The surface this binder covered was mostly a face of β-strands, set with tyrosines, phenylalanines and leucines and dotted with positively charged arginine and lysine. It belonged to a DUF2963 domain-containing protein from Phytoplasma australiense, and the binder was a helical miniprotein of 66 residues.

Target sequence: MQKIKKQRNRYAEDIIEYDPTTGNKTKLIRHRRGGSKLFIKEYHPETSNLIQAIYFYPNGTKYVYIYDSQTGRRIKRTIYNKDNTIRHNQHFN

Starting binder: SVREAYREMVEIVKTLPKKEAAEQLGIKFHQVHQRLEAQGTKRAEAAADMLFVLYVALPDQLARKQ

In silico complex, binder last:
């Protein structure tokens, strides 16, 4: 059974999902109030480390980050144009 | 800090023409956000999230003040 929490402030609304066994946050969706998504983040249920983040820019550009679930290290960033072609791709050590 | 970055972003939007402000705002935001993301801490993550929200909202917010 998955637990979901909604919270709201002046600029944005969050939808937060939690792992039912560990109680840790596993997903955060932030969007404009009544509007489009701002970012989506996923977290490992055991380590709580961020493992993926997608940022939605106003011009349609998307930044996608991938992280190592055990260390929390940033592994990769891919920047997509509005038409989903890759603008830039970077790997981190 | 996020507070300093936000103040600089506000100044950019207030002092430059809309098109030029959008360009400079993106440069400043990206510079600070990338630095925060590289730190890899929970505190830096929270700061980067707040900065992103402010960055996305700032041009619309200030345009409406007119």

At the outset, the binder's third helix made most of the contacts, running from the target's K41 and F39 across L38 and Y57 to Y11, R32 and P58. The second helix lay alongside, against several target tyrosines. In each round, a script made one change to the parent sequence, meaning the best design so far. Every structure and every gain, loss or tie described here was computed, and none was measured.

## Round 1: K42R

Under K42R, predicted affinity for the target held steady. The lysine, on the binder's third helix, had hydrogen bonded to the backbone of the target's S48, while the arginine found no lasting partner. That bond appeared to be dispensable, and the parent sequence stayed as it was.

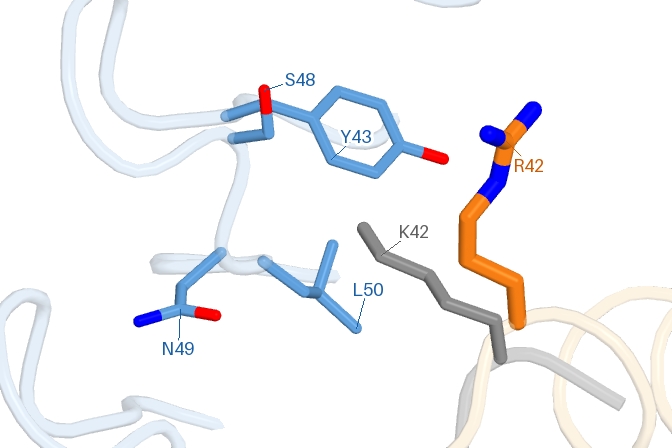
K42R near the target's Y43, S48, N49 and L50, with the old side chain in gray, the new one in orange and target residues in blue. In every panel, a dashed line is a polar contact in that particular model; only those that persist from model to model count as bonds in the text.

## Round 2: F52L

The F52L variant, set against the parent sequence, was predicted to be a far weaker binder. The phenylalanine had reached from the third helix to the target's L38, Y55 and Y57. With leucine, the binder could no longer be placed reliably on the target. Leucine is hydrophobic too, so the site probably needed the size and flat face of a ring. F52 stayed.

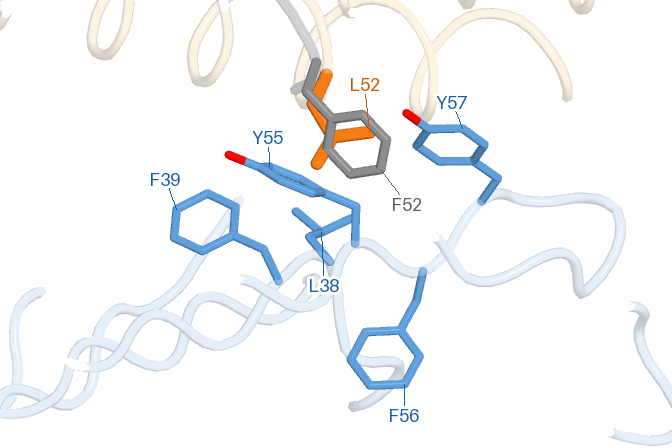
F52L beside the target's L38, F39, Y55, F56 and Y57.

## Round 3: D49E

Applied to this binder, D49E was predicted to be severely detrimental to binding. The aspartate, one helical turn from F52, had rested against the target's F39 and formed a salt bridge with its K41. Glutamate kept the charge, yet gave no trustworthy model of the complex. Its extra carbon may have carried the acid group past where it fitted, and the change was dropped.

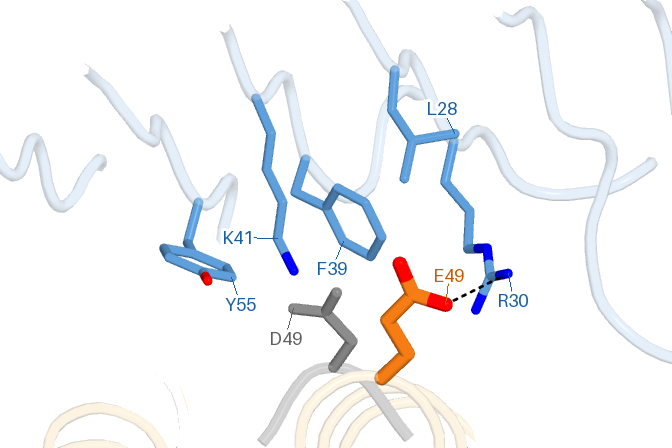
D49E among the target's L28, R30, F39, K41 and Y55.

## Round 4: A57F

When the binder took on A57F, the result was a predicted improvement in binding. The alanine, late in the third helix, had only grazed the target's Y11. Phenylalanine lay against Y11 and reached the target's R32 and L38 as well, apparently covering surface that a methyl group left bare. This variant became the parent sequence.

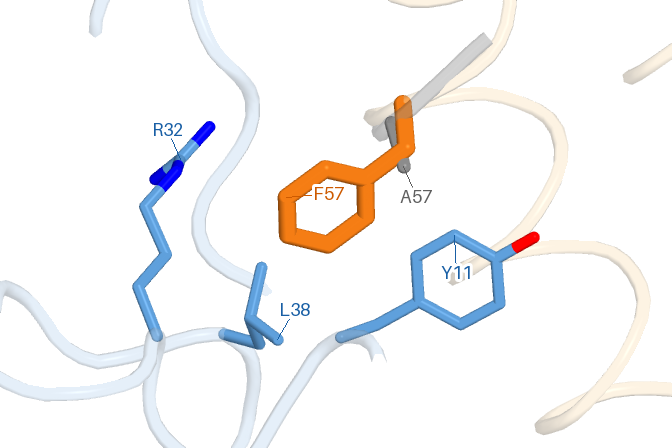
A57F with the target's Y11, R32 and L38.

## Round 5: V56Y

Once V56Y was made, the modelled interaction with the target was undermined. Valine had nestled against the target's L38 and P58. Tyrosine kept both and added R32, but the binder's neighboring F57 lost touch with L38. The larger side chain may have crowded a spot already well filled, and valine was retained.

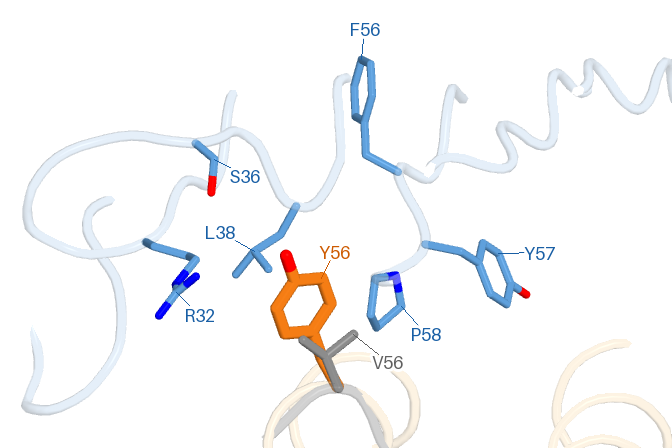
V56Y near the target's R32, S36, L38, F56, Y57 and P58.

## Round 6: D49N

Under D49N, predicted affinity fell sharply. In this parent sequence, the aspartate hydrogen bonded to the target's Y55, besides touching F39 and pairing with K41. Asparagine is nearly the same shape but cannot form a salt bridge, and the binder's placement became uncertain. Taken with D49E, this suggested that both charge and length mattered. D49 stayed.

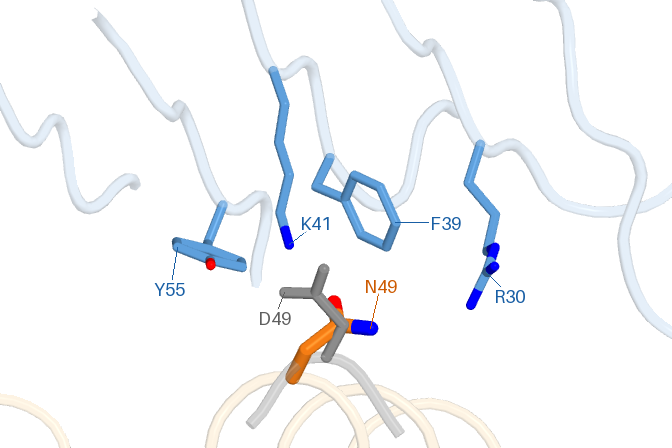
D49N with the target's R30, F39, K41 and Y55.

## Round 7: D60K

The D60K variant was computed to bind about as well as the parent sequence. The aspartate, toward the end of the third helix, had paired with the target's R32 in the starting design, but by now had no stable partner, and neither did lysine. Elsewhere, the binder's E37 gained contact with the target's Y65, while F57 slipped off the target's R32 and Q61 off its Y11. With no net benefit, the change was left behind.

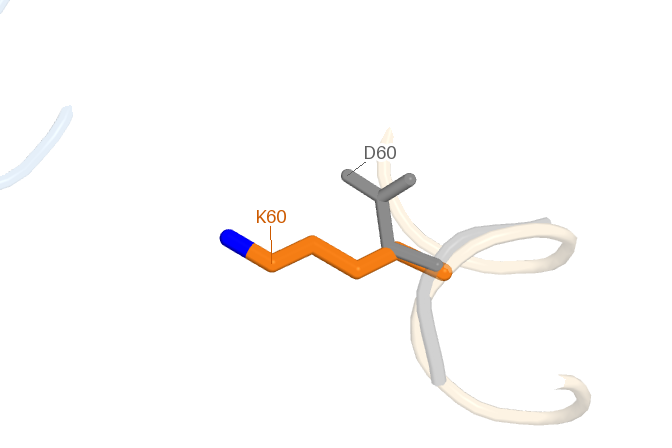
D60K, with no target residue close enough to be drawn.

## Round 8: D49W

D49W was predicted to be highly detrimental to binding. Tryptophan put a bulky, uncharged double ring where aspartate had met the target's F39, K41 and Y55, and no dependable bound arrangement emerged. The aromatic neighbors did not seem to make this a place for another ring. Like the earlier substitutions here, it pointed to a need for a short acid, and D49 was kept.

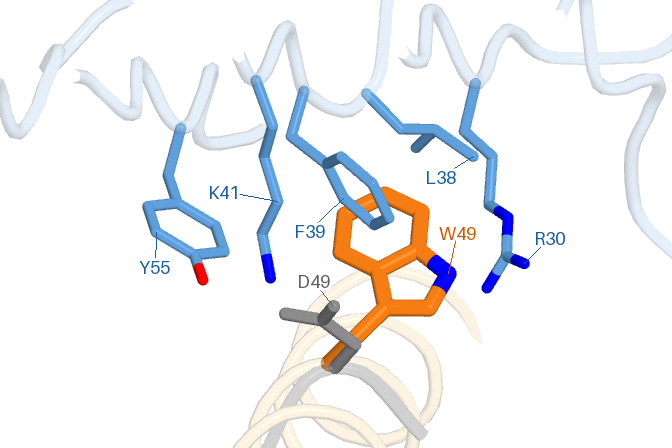
D49W laid onto the earlier design's pose, with the target's R30, L38, F39, K41 and Y55.

## Round 9: F29T

With F29T in the binder, the result was a large predicted loss of binding. The phenylalanine, on the second helix, had leaned on the target's Y57, and with threonine the complex could not be modelled convincingly. A small polar side chain probably could not replace that ring-to-ring contact, though F29 may also have supported the binder's own fold. The change was discarded.

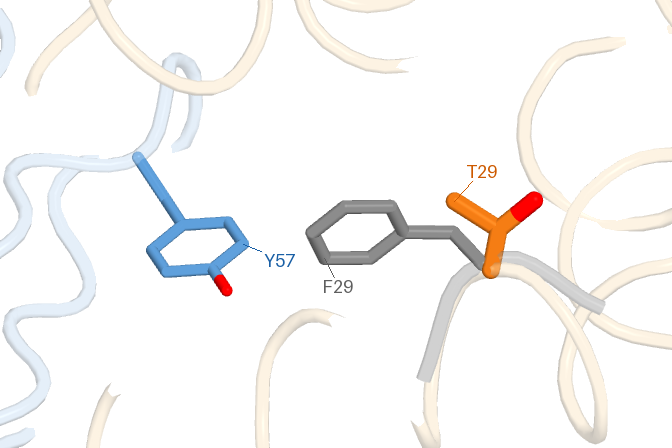
F29T laid onto the earlier design's pose, next to the target's Y57.

## Round 10: F57E

Once F57E was made, the predicted interaction weakened. Phenylalanine had covered the target's Y11, R32 and L38. Glutamate still touched Y11 and formed a salt bridge with R32, but let go of L38, and the binder's F52 lost contact with the target's F39. The new charge pair apparently did not repay the lost hydrophobic packing, so F57 remained.

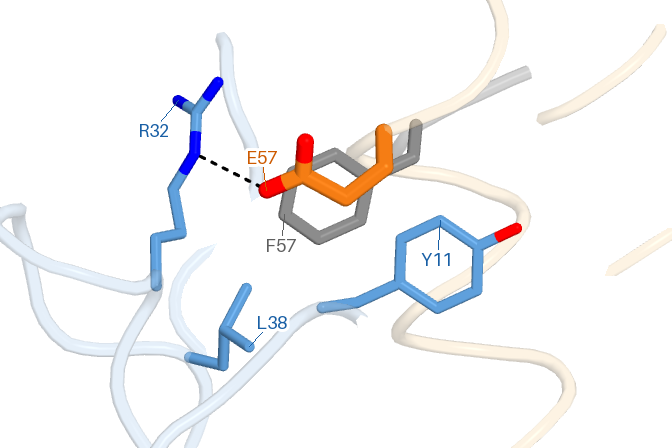
F57E beside the target's Y11, R32 and L38.

## Round 11: Q61V

Under Q61V, computed affinity was essentially unchanged. The glutamine, near the end of the third helix, had both lain against the target's Y11 and hydrogen bonded to it, whereas valine merely brushed it. Those contacts seemed to contribute little, and the parent sequence kept its glutamine.

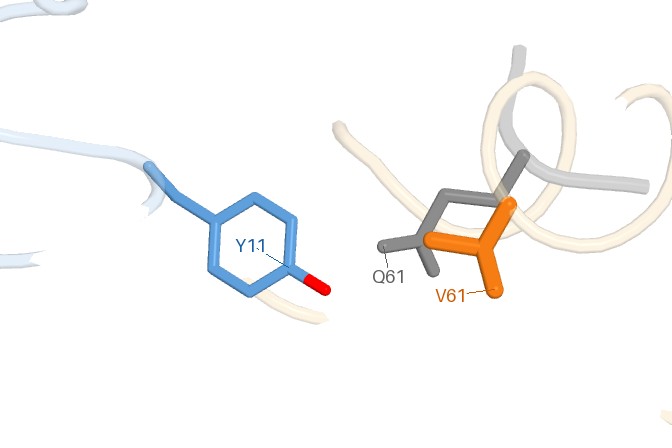
Q61V next to the target's Y11.

## Round 12: E45R

The E45R variant was predicted to be an equivalent binder. Glutamate, early in the third helix, had formed a salt bridge with the target's K41 and a hydrogen bond with its Y43. Arginine instead lay along the target's L50 and Y67 and hydrogen bonded to the backbone of G72. One set of contacts seemed to substitute for the other, and the change was not adopted.

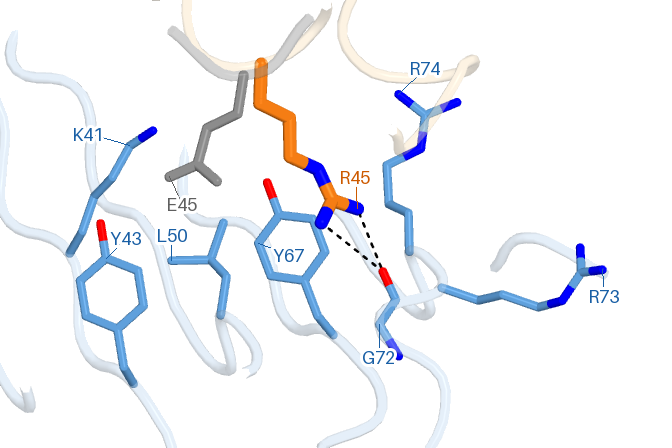
E45R among the target's K41, Y43, L50, Y67, G72, R73 and R74.

## Round 13: Q34P

Applied to this binder, Q34P was predicted to harm binding. Glutamine had only skimmed the target's R77, and proline only skimmed its R74. The binder's Q61 lost its hydrogen bond to the target's Y11, but Q61V had given that up without penalty, so the contacts explained little. More likely, proline strained the second helix, since it lacks the backbone NH used in helical hydrogen bonds. Q34 stayed.

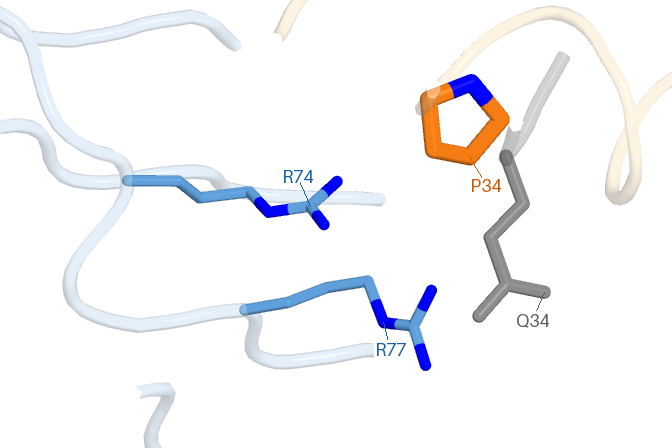
Q34P near the target's R74 and R77.

## Round 14: P59A

When the binder took on P59A, the result was a large predicted improvement in binding. The proline, within the third helix, had made no consistent contact, while alanine settled against the target's P58. Along that helix, the binder's V53 gained contact with the target's L38, L54 with its Y11, and Y55 with its P58. In exchange, the binder's H30 eased off the target's Y63, and E37 and E45 lost hydrogen bonds to the target's Y67 and Y43, respectively.

Alanine favors helices, so a plausible reading was that a more regular third helix seated its hydrophobic face better. This variant, carrying A57F and P59A, became the parent sequence.

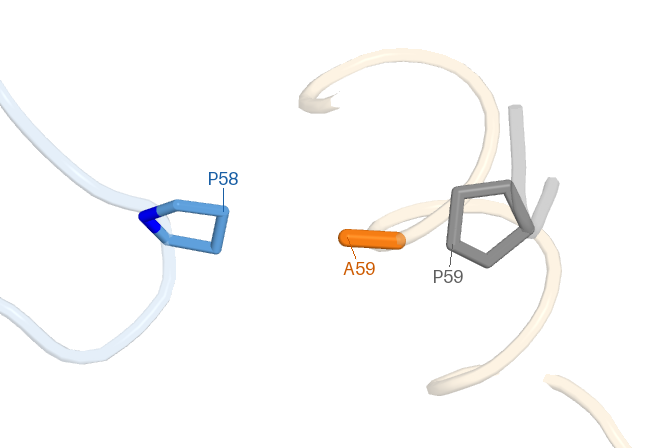
P59A beside the target's P58.

## Round 15: V56Y

Once V56Y was made in the new parent sequence, the modelled interaction was again undermined. Tyrosine added the target's R32 and Y57 to valine's L38 and P58, and the binder's E45 regained its bond to the target's Y43. However, the binder's Y55 and A59 both came away from P58, and D49 lost its hydrogen bond to the target's Y55. As before, the extra bulk seemed to cost the neighbors their contacts, and valine stayed.

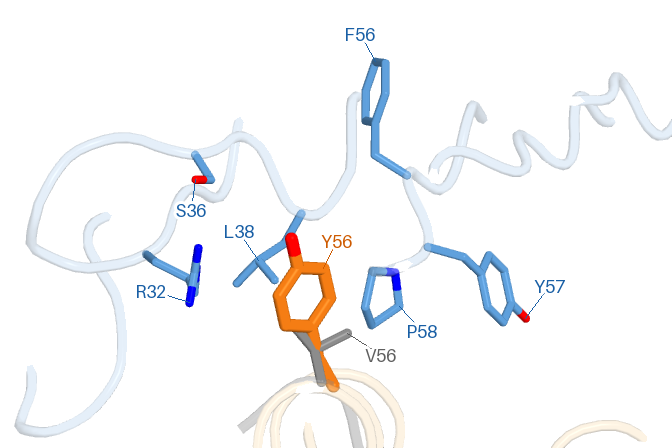
V56Y with the target's R32, S36, L38, F56, Y57 and P58.

## Round 16: D60K

Under D60K, predicted affinity held steady. This time the aspartate did have a salt bridge with the target's R32. Lysine lay against that arginine, bringing like charges together, while the binder's M50 picked up the target's Y11. The charge at position 60 seemed to matter little in either parent sequence, and the change was not kept.

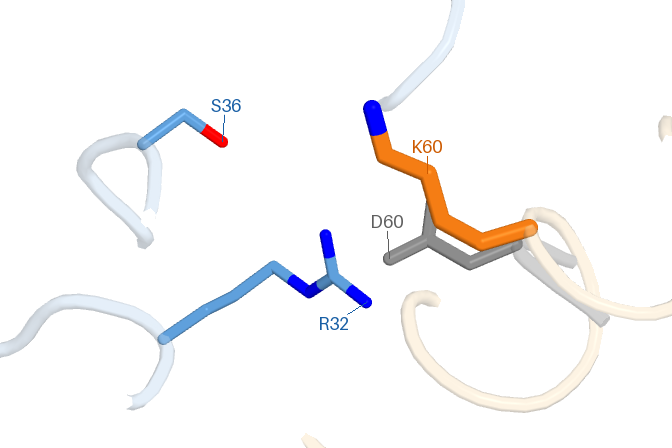
D60K near the target's R32 and S36.

## Round 17: F57Y

The F57Y variant was predicted to bind on a par with the parent sequence. By now the binder's F57 rested only on the target's Y11, and tyrosine did the same. The ring appeared to be what counted, with the hydroxyl making no evident difference. Phenylalanine was retained.

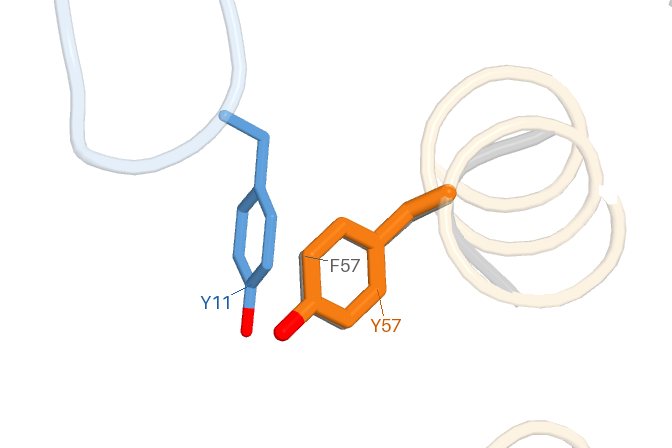
F57Y beside the target's Y11.

## Round 18: H30F

H30F was predicted to be neutral for binding. The histidine, on the second helix, had made only glancing contact with the target's Y57 and Y63, while phenylalanine pressed against both. The contacts did not explain why this brought no gain, and the change was set aside.

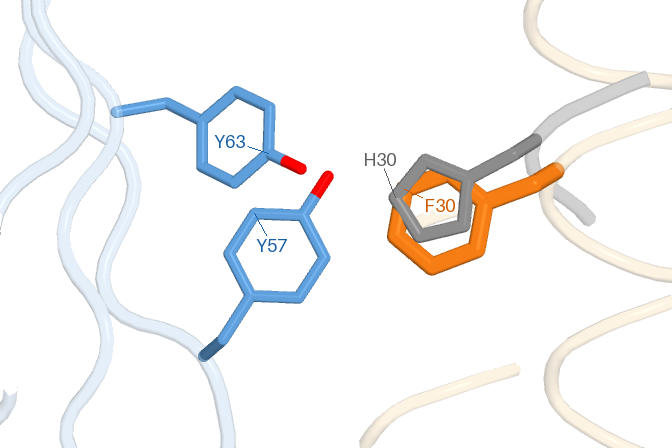
H30F with the target's Y57 and Y63.

## What the target wanted

The best design was the one from round 14, with A57F and P59A. It was predicted to bind far better than the starting binder, and its interface was modelled with confidence.

Final binder: SVREAYREMVEIVKTLPKKEAAEQLGIKFHQVHQRLEAQGTKRAEAAADMLFVLYVFLADQLARKQ

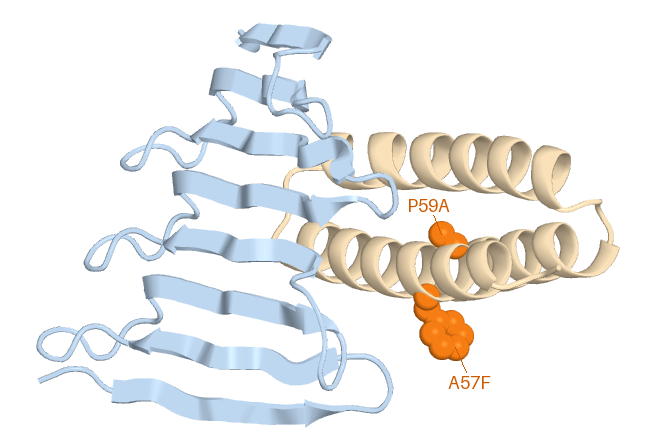
The whole final complex, with the target in pale blue, the binder in pale orange and the side chains that differ from the start as orange spheres.

The predictions favored a core built on the binder's F29, D49 and F52. That meant aromatic rings at 29, against the target's Y57, and at 52, among its L38, F39, Y55 and Y57. At 49 it meant aspartate specifically, paired with the target's K41 and hydrogen bonded to its Y55.

Further along the third helix, they favored a compact valine at 56 against the target's L38 and P58, phenylalanine or tyrosine at 57 against its Y11, and alanine at 59 beside its P58. The binder's V53, L54 and Y55 extended this packing and E37 bonded to the target's Y65 and R74, though none of these was varied. Binder positions 30, 42, 45, 60 and 61 tolerated the substitutions tried, including charge reversals at 45 and 60.

The predictions argued against proline at helical positions 34 and 59, smaller side chains at 29 and 52, a longer or uncharged residue at 49, a bulky ring at 56, and trading the ring at 57 for a salt bridge.